# Reading Swaps in a Minibinder Against Ribosomal Protein bL21

The target is bL21, a protein of the bacterial large ribosomal subunit. Its site consists of strands and adjoining loops, with both nonpolar and polar side chains.

Target sequence: MYAVVKVAGVQVRVQEGDRVQVPRLPAEPGSQVQLSDVLLVSNQGQASIGSPTVAGASVEARVSSHGLRDKVIVFKMKRRKNYRRKRGHRQPFTELEIQKIVM

Starting binder, 75 residues: SEEAILRRAFGVLLRNGLEENPDAPESAVEIAREILLEIMRDTLGLDGKPEEIFESTGFSIDNWKDVLAEAEAQQ

The predicted pose of the binder on its target:
């Protein structure tokens, strides 16, 4: 059983017990959050597809922590003389522990 | 009926992905493709490589522009 939720403008596939990273949320570590923007839910061969969200569906999660991560910048052309120009930008994130998918 | 469900799921995922990053449509298509593969595996009980799963279902993502237009028209 899994769901796809929209959190802070991104789509994240989640299953119960997962830890996922999303764009930084204002909630404090240890607090509960409810993700109501569920785009779809799949359960044992039955899928509920949103129009654009699945009515009555939500995902319960706990904020585990916050952090910073490097944003991946795609470099198609590798040039050794330009390696020092590669720059990563740190992105604030929140780690969520997925507790329950509610239908 | 299953193709209709998969097509609708693809459209919702694709529209949302483009809203997040409209300058990178290929990225939105790839994200939607990965999620759609998980739906097909779970819904149809299929195992295997992505290419084998798409071939088995007859579903294609090459028409994603048409799928997106349909999703936007249906709202």
């Amino acid at each position: 059983m899994y769901a796809v939720v929209k959190v802070a403008g991104v789509q994240v596939r989640v299953q119960e017990g997962d830890r996922v990273q999303v764009p930084r949320l204002p909630a404090e570590p240890g607090s509960q959050v409810q993700l109501s923007d569920v785009l779809l839910v799949s359960n044992q061969g039955q899928a509920s597809i949103g129009s654009p969200t699945v009515a009555g569906a939500s995902v319960e999660a706990r904020v585990s922590s916050h952090g910073l991560r490097d944003k991946v910048i795609v470099f198609k052309m590798k040039r050794r003389k330009n390696y020092r120009r590669k720059r990563g930008h740190r992105q604030p994130f929140t780690e969520l522990e997925i507790q329950k998918i509610v239908m | 009926s299953e193709e209709a469900i998969l097509r609708r799921a693809f459209g919702v995922l694709l529209r949302n992905g483009l809203e997040e990053n409209p300058d990178a449509p290929e990225s939105a298509v790839e994200i939607a493709r990965e999620i759609l593969l998980e739906i097909m595996r779970d819904t149809l009980g299929l195992d295997g490589k992505p290419e084998e799963i798409f071939e088995s279902t007859g579903f294609s993502i090459d028409n994603w522009k048409d799928v997106l237009a349909e999703a936007e028209a249906q709202q």

All structures and outcomes here are computed predictions, and experiments might show something different. Each trial alters the parent sequence, the best design so far, and swaps carry forward only when they improve on it.

## Trial 1: I39F

Binder Ile39 sits in helix 2, with unknown contacts because the starting design has no reliable placement on the target. Is I39F a good or bad idea for binding?

Result: Neither, really. Predicted binding holds steady, so Ile39 stays. The new ring rests against target Leu40 and Ala47 without evident benefit.

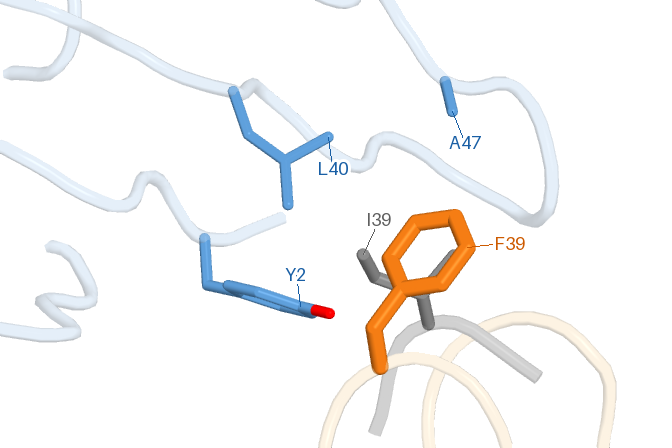
I39F, with the old side chain gray, the new one orange, and target Tyr2, Leu40 and Ala47 blue. Each close-up shows one of several predicted models, with close polar atoms joined by dashes; only those that persist from model to model count as bonds in the text.

## Trial 2: L13Q and I35F

Binder Leu13 in helix 1 turns polar, and Ile35 in helix 2 turns aromatic. How well does this binder bind?

Result: Probably less well, by prediction. Its placement stays uncertain, though losing a nonpolar side chain at 13 may contribute.

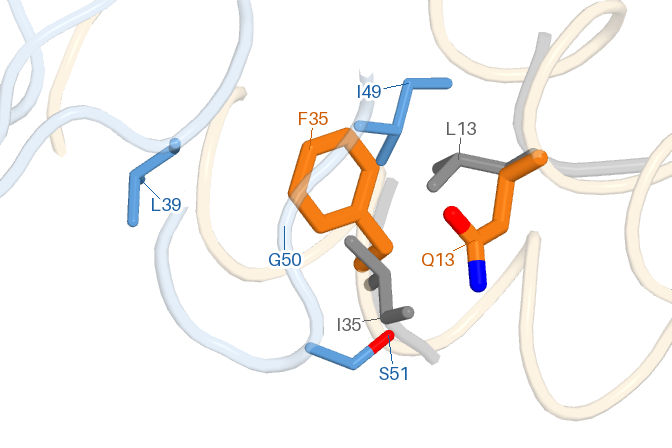
L13Q and I35F near target Leu39, Ile49 and Ser51, with the old binder overlaid on the new pose.

## Trial 3: R8L, E20N and Q75I

Binder Arg8 and Glu20 in helix 1 lose their charges, and the terminal Gln75 becomes nonpolar. Does this sacrifice binding strength?

Result: Yes, predicted strength falls. No dependable contacts are available to explain why.

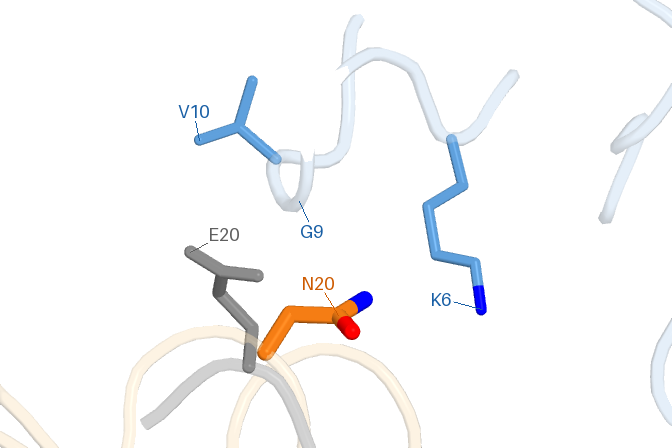
E20N beside target Lys6, Gly9 and Val10.

## Trial 4: V12W, E38Q and D42S

Binder Val12 in helix 1 grows much bulkier, while Glu38 and Asp42 in helix 2 become neutral. Could this weaken the interaction?

Result: Yes, it is predicted to weaken. With the pose unresolved, either added bulk or lost charge could be responsible.

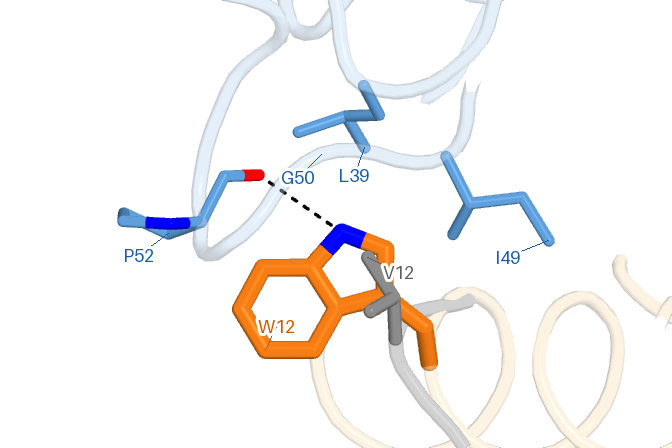
V12W beside target Leu39, Ile49 and Pro52.

## Trial 5: E19N

Binder Glu19 in helix 1 becomes a shorter, neutral amide. Does this weaken or strengthen binding?

Result: Neither; modelled binding is steady. The binder still lacks a clear placement, and Glu19 stays.

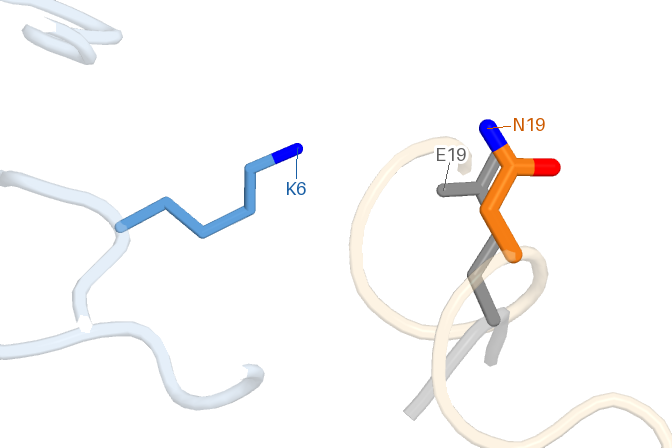
E19N beside target Lys6.

## Trial 6: A9F, L13T and D42F

Binder Ala9 in helix 1 and Asp42 become aromatic, while Leu13 becomes smaller and polar. Is binding tightened or loosened?

Result: Loosened, by the look of the prediction. No trustworthy pose emerges to suggest which swap matters.

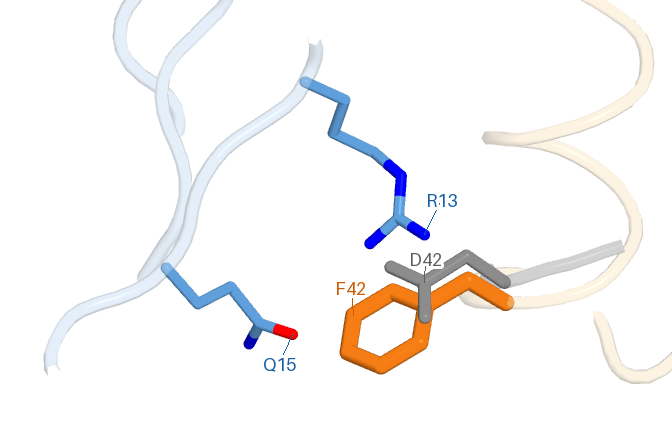
D42F near target Arg13 and Gln15, with the old binder overlaid on the new pose.

## Trial 7: R8T and E20D

Binder Arg8 loses its charge, and Glu20 shortens but stays acidic. Good idea or bad idea for binding?

Result: Neither, as predicted binding is about level. The contacts remain unknown, and the parent sequence stands.

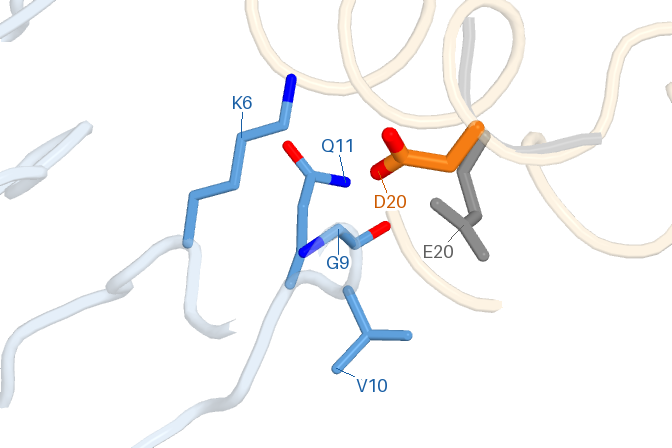
E20D beside target Lys6, Val10 and Gln11.

## Trial 8: N16Y, G17E and D42A

In binder helix 1, Asn16 becomes aromatic and Gly17 acidic, while Asp42 in helix 2 loses its carboxylate. How well does the binder bind afterward?

Result: Less well than before, the prediction suggests. The pose is too uncertain to supply a reason.

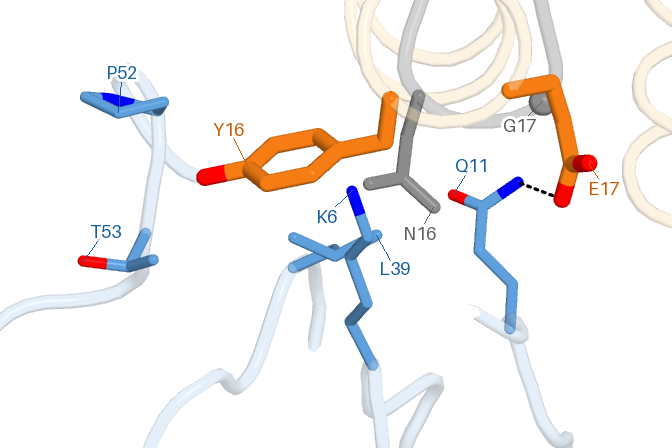
N16Y and G17E near target Lys6, Gln11, Leu39 and Pro52.

## Trial 9: A9S and E20K

Binder Ala9 gains a hydroxyl, and Glu20 reverses its charge. Do these swaps sacrifice binding strength?

Result: Yes, computed strength drops. Serine favors helices less than alanine does, which might matter, but no reliable contacts explain the loss.

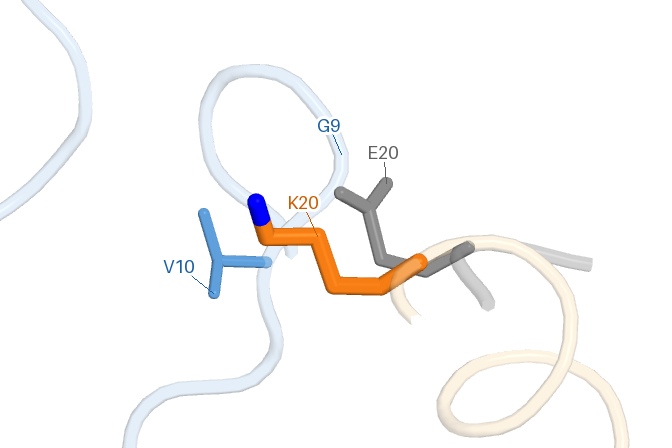
E20K beside target Gly9 and Val10.

## Trial 10: I31E

Binder Ile31 in helix 2, with no established target partner, becomes acidic. Could I31E weaken the interaction?

Result: Unlikely; it is predicted to strengthen it, and I31E joins the parent sequence. The binder now has a defined pose, yet Glu31 only grazes target Gln11. A polar side chain may suit this position better, though so light a contact explains little.

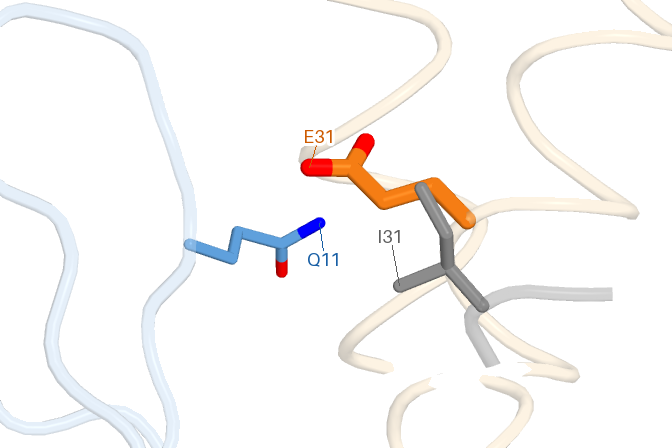
I31E beside target Gln11.

## Trial 11: V12L, I35F and E38D

Binder Val12 touches target Ile49, binder Ile35 lies against target Gln11, and binder Glu38 forms a salt bridge with target Arg13. Do two larger nonpolar side chains and a shorter acid weaken or strengthen binding?

Result: They strengthen predicted binding, and all three carry forward. In a shifted pose, Leu12 meets target Leu39, Gly50 and Pro52, while Phe35 spans target Val4, Gln11 and Arg13. Binder Asp38 keeps the salt bridge and touches target Tyr2.

Elsewhere, binder Arg8 gains hydrogen bonds to target Ser51 and the Ile49 backbone, and binder Leu13 moves from target Val4 to Leu40. Binder Ile5 and Glu20 lose their contacts with target Ala47 and Lys6, respectively. Fuller packing plausibly helps, but no single swap can take the credit.

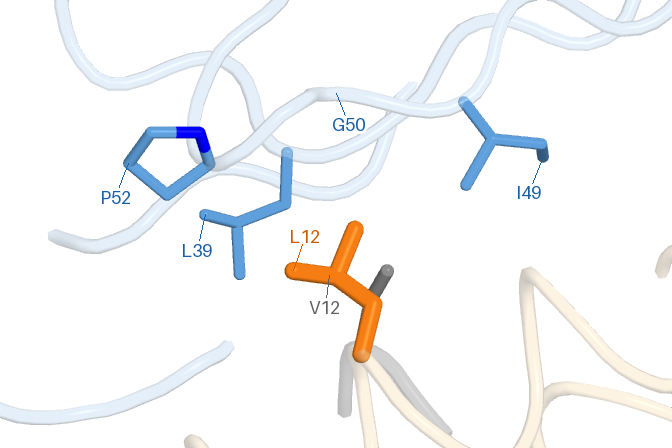
V12L beside target Leu39, Ile49, Gly50 and Pro52.

## Trial 12: F35D and E72A

Binder Phe35 covers target Val4, Gln11 and Arg13, whereas binder Glu72 in helix 4 makes no lasting contact. With these swaps, is binding tightened or loosened?

Result: Loosened, as modelled. The binder sits differently, and Asp35 touches only target Gln11. Losing the broad ring is the likelier cause, although E72A is not tested separately.

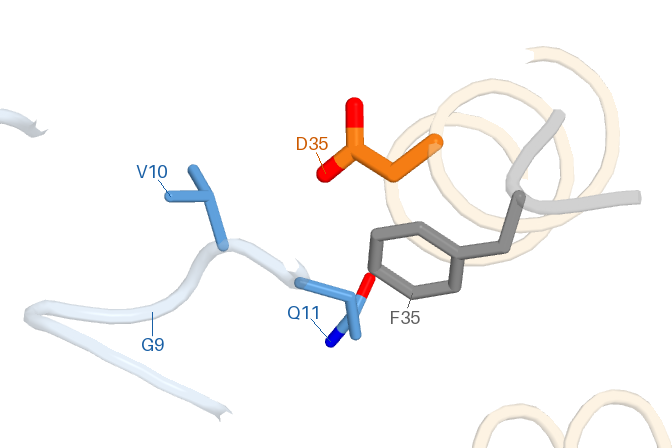
F35D near target Gly9, Val10 and Gln11, with the old binder overlaid on the new pose.

## Trial 13: L13F and I39F

Binder Leu13 touches target Leu40 and has a backbone hydrogen bond with target Gln11. Binder Ile39 has one with target Tyr2. Is phenylalanine at both positions a good or bad idea?

Result: A good idea; predicted affinity rises greatly, and both swaps enter the parent sequence. Phe13 keeps leucine's contacts and adds target Val4. Phe39 trades the hydrogen bond for packing against target Leu40 and Ala47. The rings probably bury this nonpolar patch more fully.

Binder Asp42 also gains a salt bridge to target Arg13, and binder Asn16 settles against target Lys6. Binder Leu12, Asp38 and Thr43 lose touch with target Gly50, Tyr2 and Gln46, respectively.

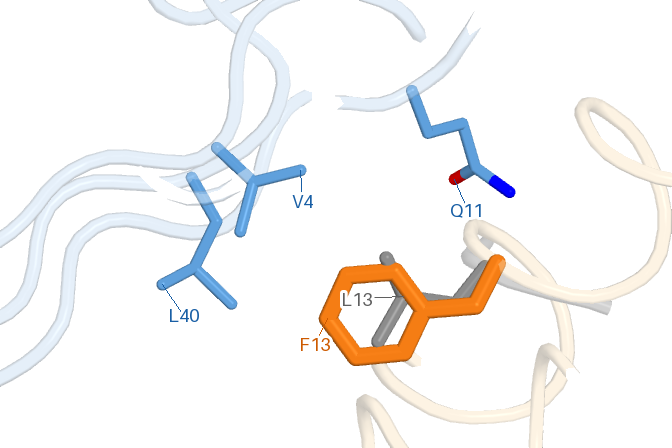
L13F beside target Val4, Gln11 and Leu40.

## Trial 14: D38E, D42E and T43G

Binder Asp38 leans on target Arg13, while binder Asp42 pairs with that arginine's charge and touches target Tyr2. Binder Thr43, also in helix 2, hydrogen-bonds to target Ser42 and touches Gly45. How well does the binder bind with longer acids and a glycine?

Result: Far less well, by prediction. The salt bridge passes to binder Glu38, and Glu42 retains only target Tyr2. Gly43 makes backbone hydrogen bonds with target Ser42 and Gly45. Glycine may loosen the helix, or the longer acids may fit poorly.

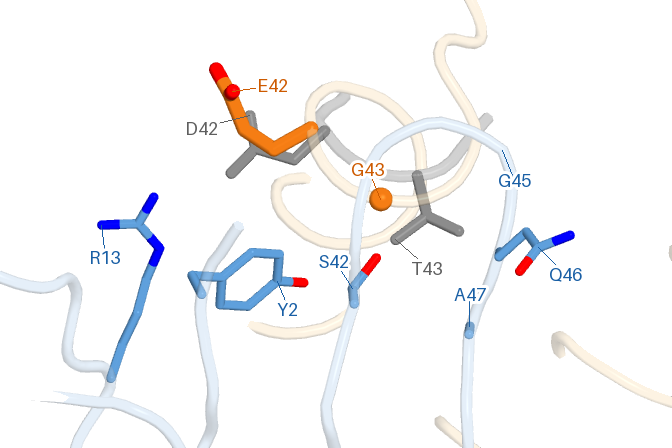
T43G and D42E near target Tyr2, Arg13, Ser42 and Gly45.

## Trial 15: F13Y

Binder Phe13 lies against target Val4 and Leu40. Does adding a hydroxyl to its ring sacrifice binding strength?

Result: Yes, a great deal of predicted strength is lost. Tyr13 keeps target Val4 and the backbone hydrogen bond but packs against target Gln11 instead of Leu40. Binder Phe35 shifts from target Gln11 to Leu40, binder Glu31 loses a hydrogen bond to that glutamine, and binder Asn16 stops packing against target Lys6. The nonpolar patch probably accommodates a hydroxyl poorly.

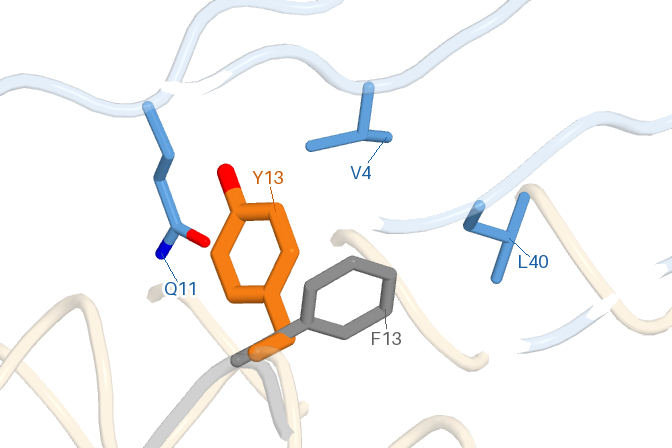
F13Y beside target Val4, Gln11 and Leu40.

## Trial 16: F39I

Binder Phe39 rests on target Leu40 and Ala47. Could restoring isoleucine weaken the interaction?

Result: Yes, the modelled interaction weakens sharply. Ile39 touches target Leu40 and regains the backbone hydrogen bond with Tyr2 but misses Ala47. Binder Leu12 recovers target Gly50, while binder Asn16 and Phe35 lose packing with target Lys6 and Arg13, respectively.

This isolates Phe39 as important. Since it made little difference in trial 1, its reach seems useful only when the surrounding interface supports it.

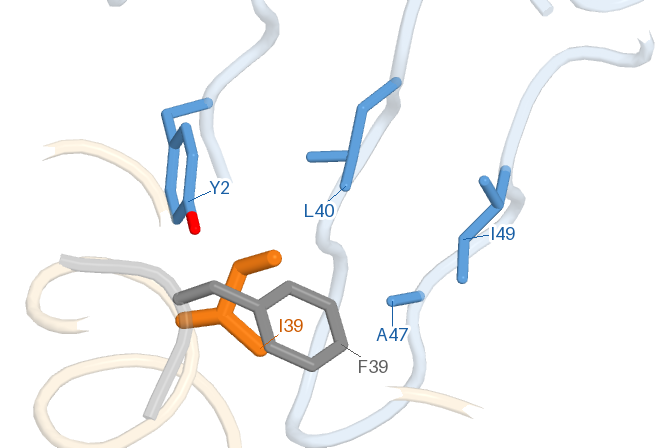
F39I beside target Tyr2, Leu40 and Ala47.

## Trial 17: R8W, F13S and D42F

Binder Arg8 hydrogen-bonds to target Ile49 and Ser51, binder Phe13 covers target Val4 and Leu40, and binder Asp42 pairs with target Arg13. Do these swaps weaken or strengthen binding?

Result: They weaken predicted binding severely, leaving no reliable pose. The new side chains probably cannot replace the lost hydrogen bonds, packing and salt bridge, though their separate effects are unknown.

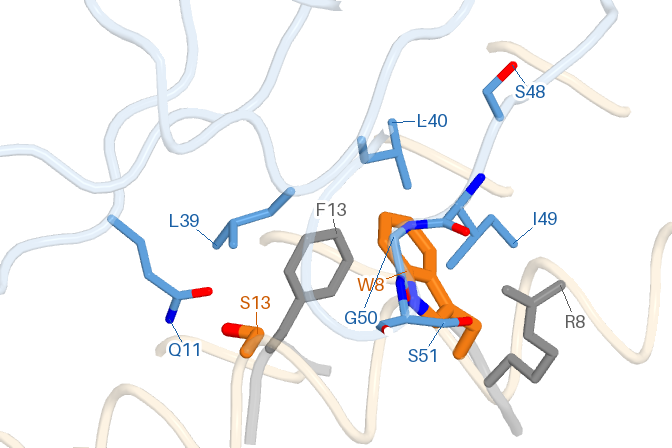
R8W and F13S near target Gln11, Leu40, Ile49 and Ser51, with the variant overlaid on the earlier pose.

## Trial 18: F13V and E19V

Binder Phe13 contacts target Val4 and Leu40, and binder Glu19 forms a salt bridge with target Lys6. With valine at both positions, is binding tightened or loosened?

Result: Greatly loosened in the prediction, and the placement becomes uncertain. Valine is probably too short to replace the ring, and losing the charge pair may add to the cost.

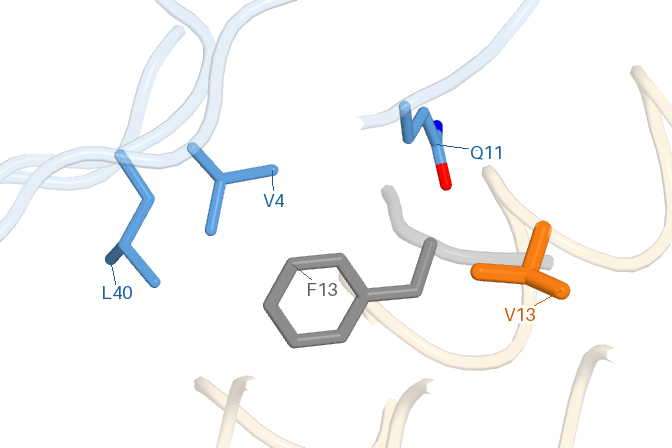
F13V beside target Val4, Gln11 and Leu40.

## What this target wants from a binder

The best design comes from trial 13. It carries V12L, L13F, I31E, I35F, E38D and I39F, has a confidently modelled interface, and is predicted to bind far better than the start.

Final sequence: SEEAILRRAFGLFLRNGLEENPDAPESAVEEAREFLLDFMRDTLGLDGKPEEIFESTGFSIDNWKDVLAEAEAQQ

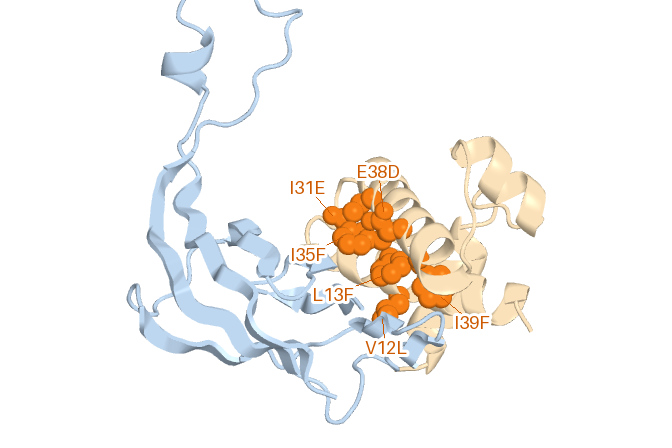
The final complex, with the target pale blue, the binder pale orange, and side chains that differ from the start as orange spheres.

The predictions favor a nonpolar center built from two binder helices. Phenylalanines at 13, 35 and 39 together cover target Val4, Leu40 and Ala47, with binder Leu12 against target Leu39 and Pro52.

Around that center, they favor polar partners. Binder Arg8 hydrogen-bonds to target Ile49 and Ser51, binder Asn16 and Glu19 engage target Lys6, and binder Glu31 bonds to target Gln11. Short acids at binder 38 and 42 meet target Arg13, and binder Thr43 bonds to target Ser42. Most of these were changed only in groups, so their individual worth is less certain.

The clearest things to avoid in this modelled interface are tyrosine at binder 13 and isoleucine at 39. Grouped swaps also argue against small or polar residues at 13, aspartate at 35, and replacing Asp42 or Thr43.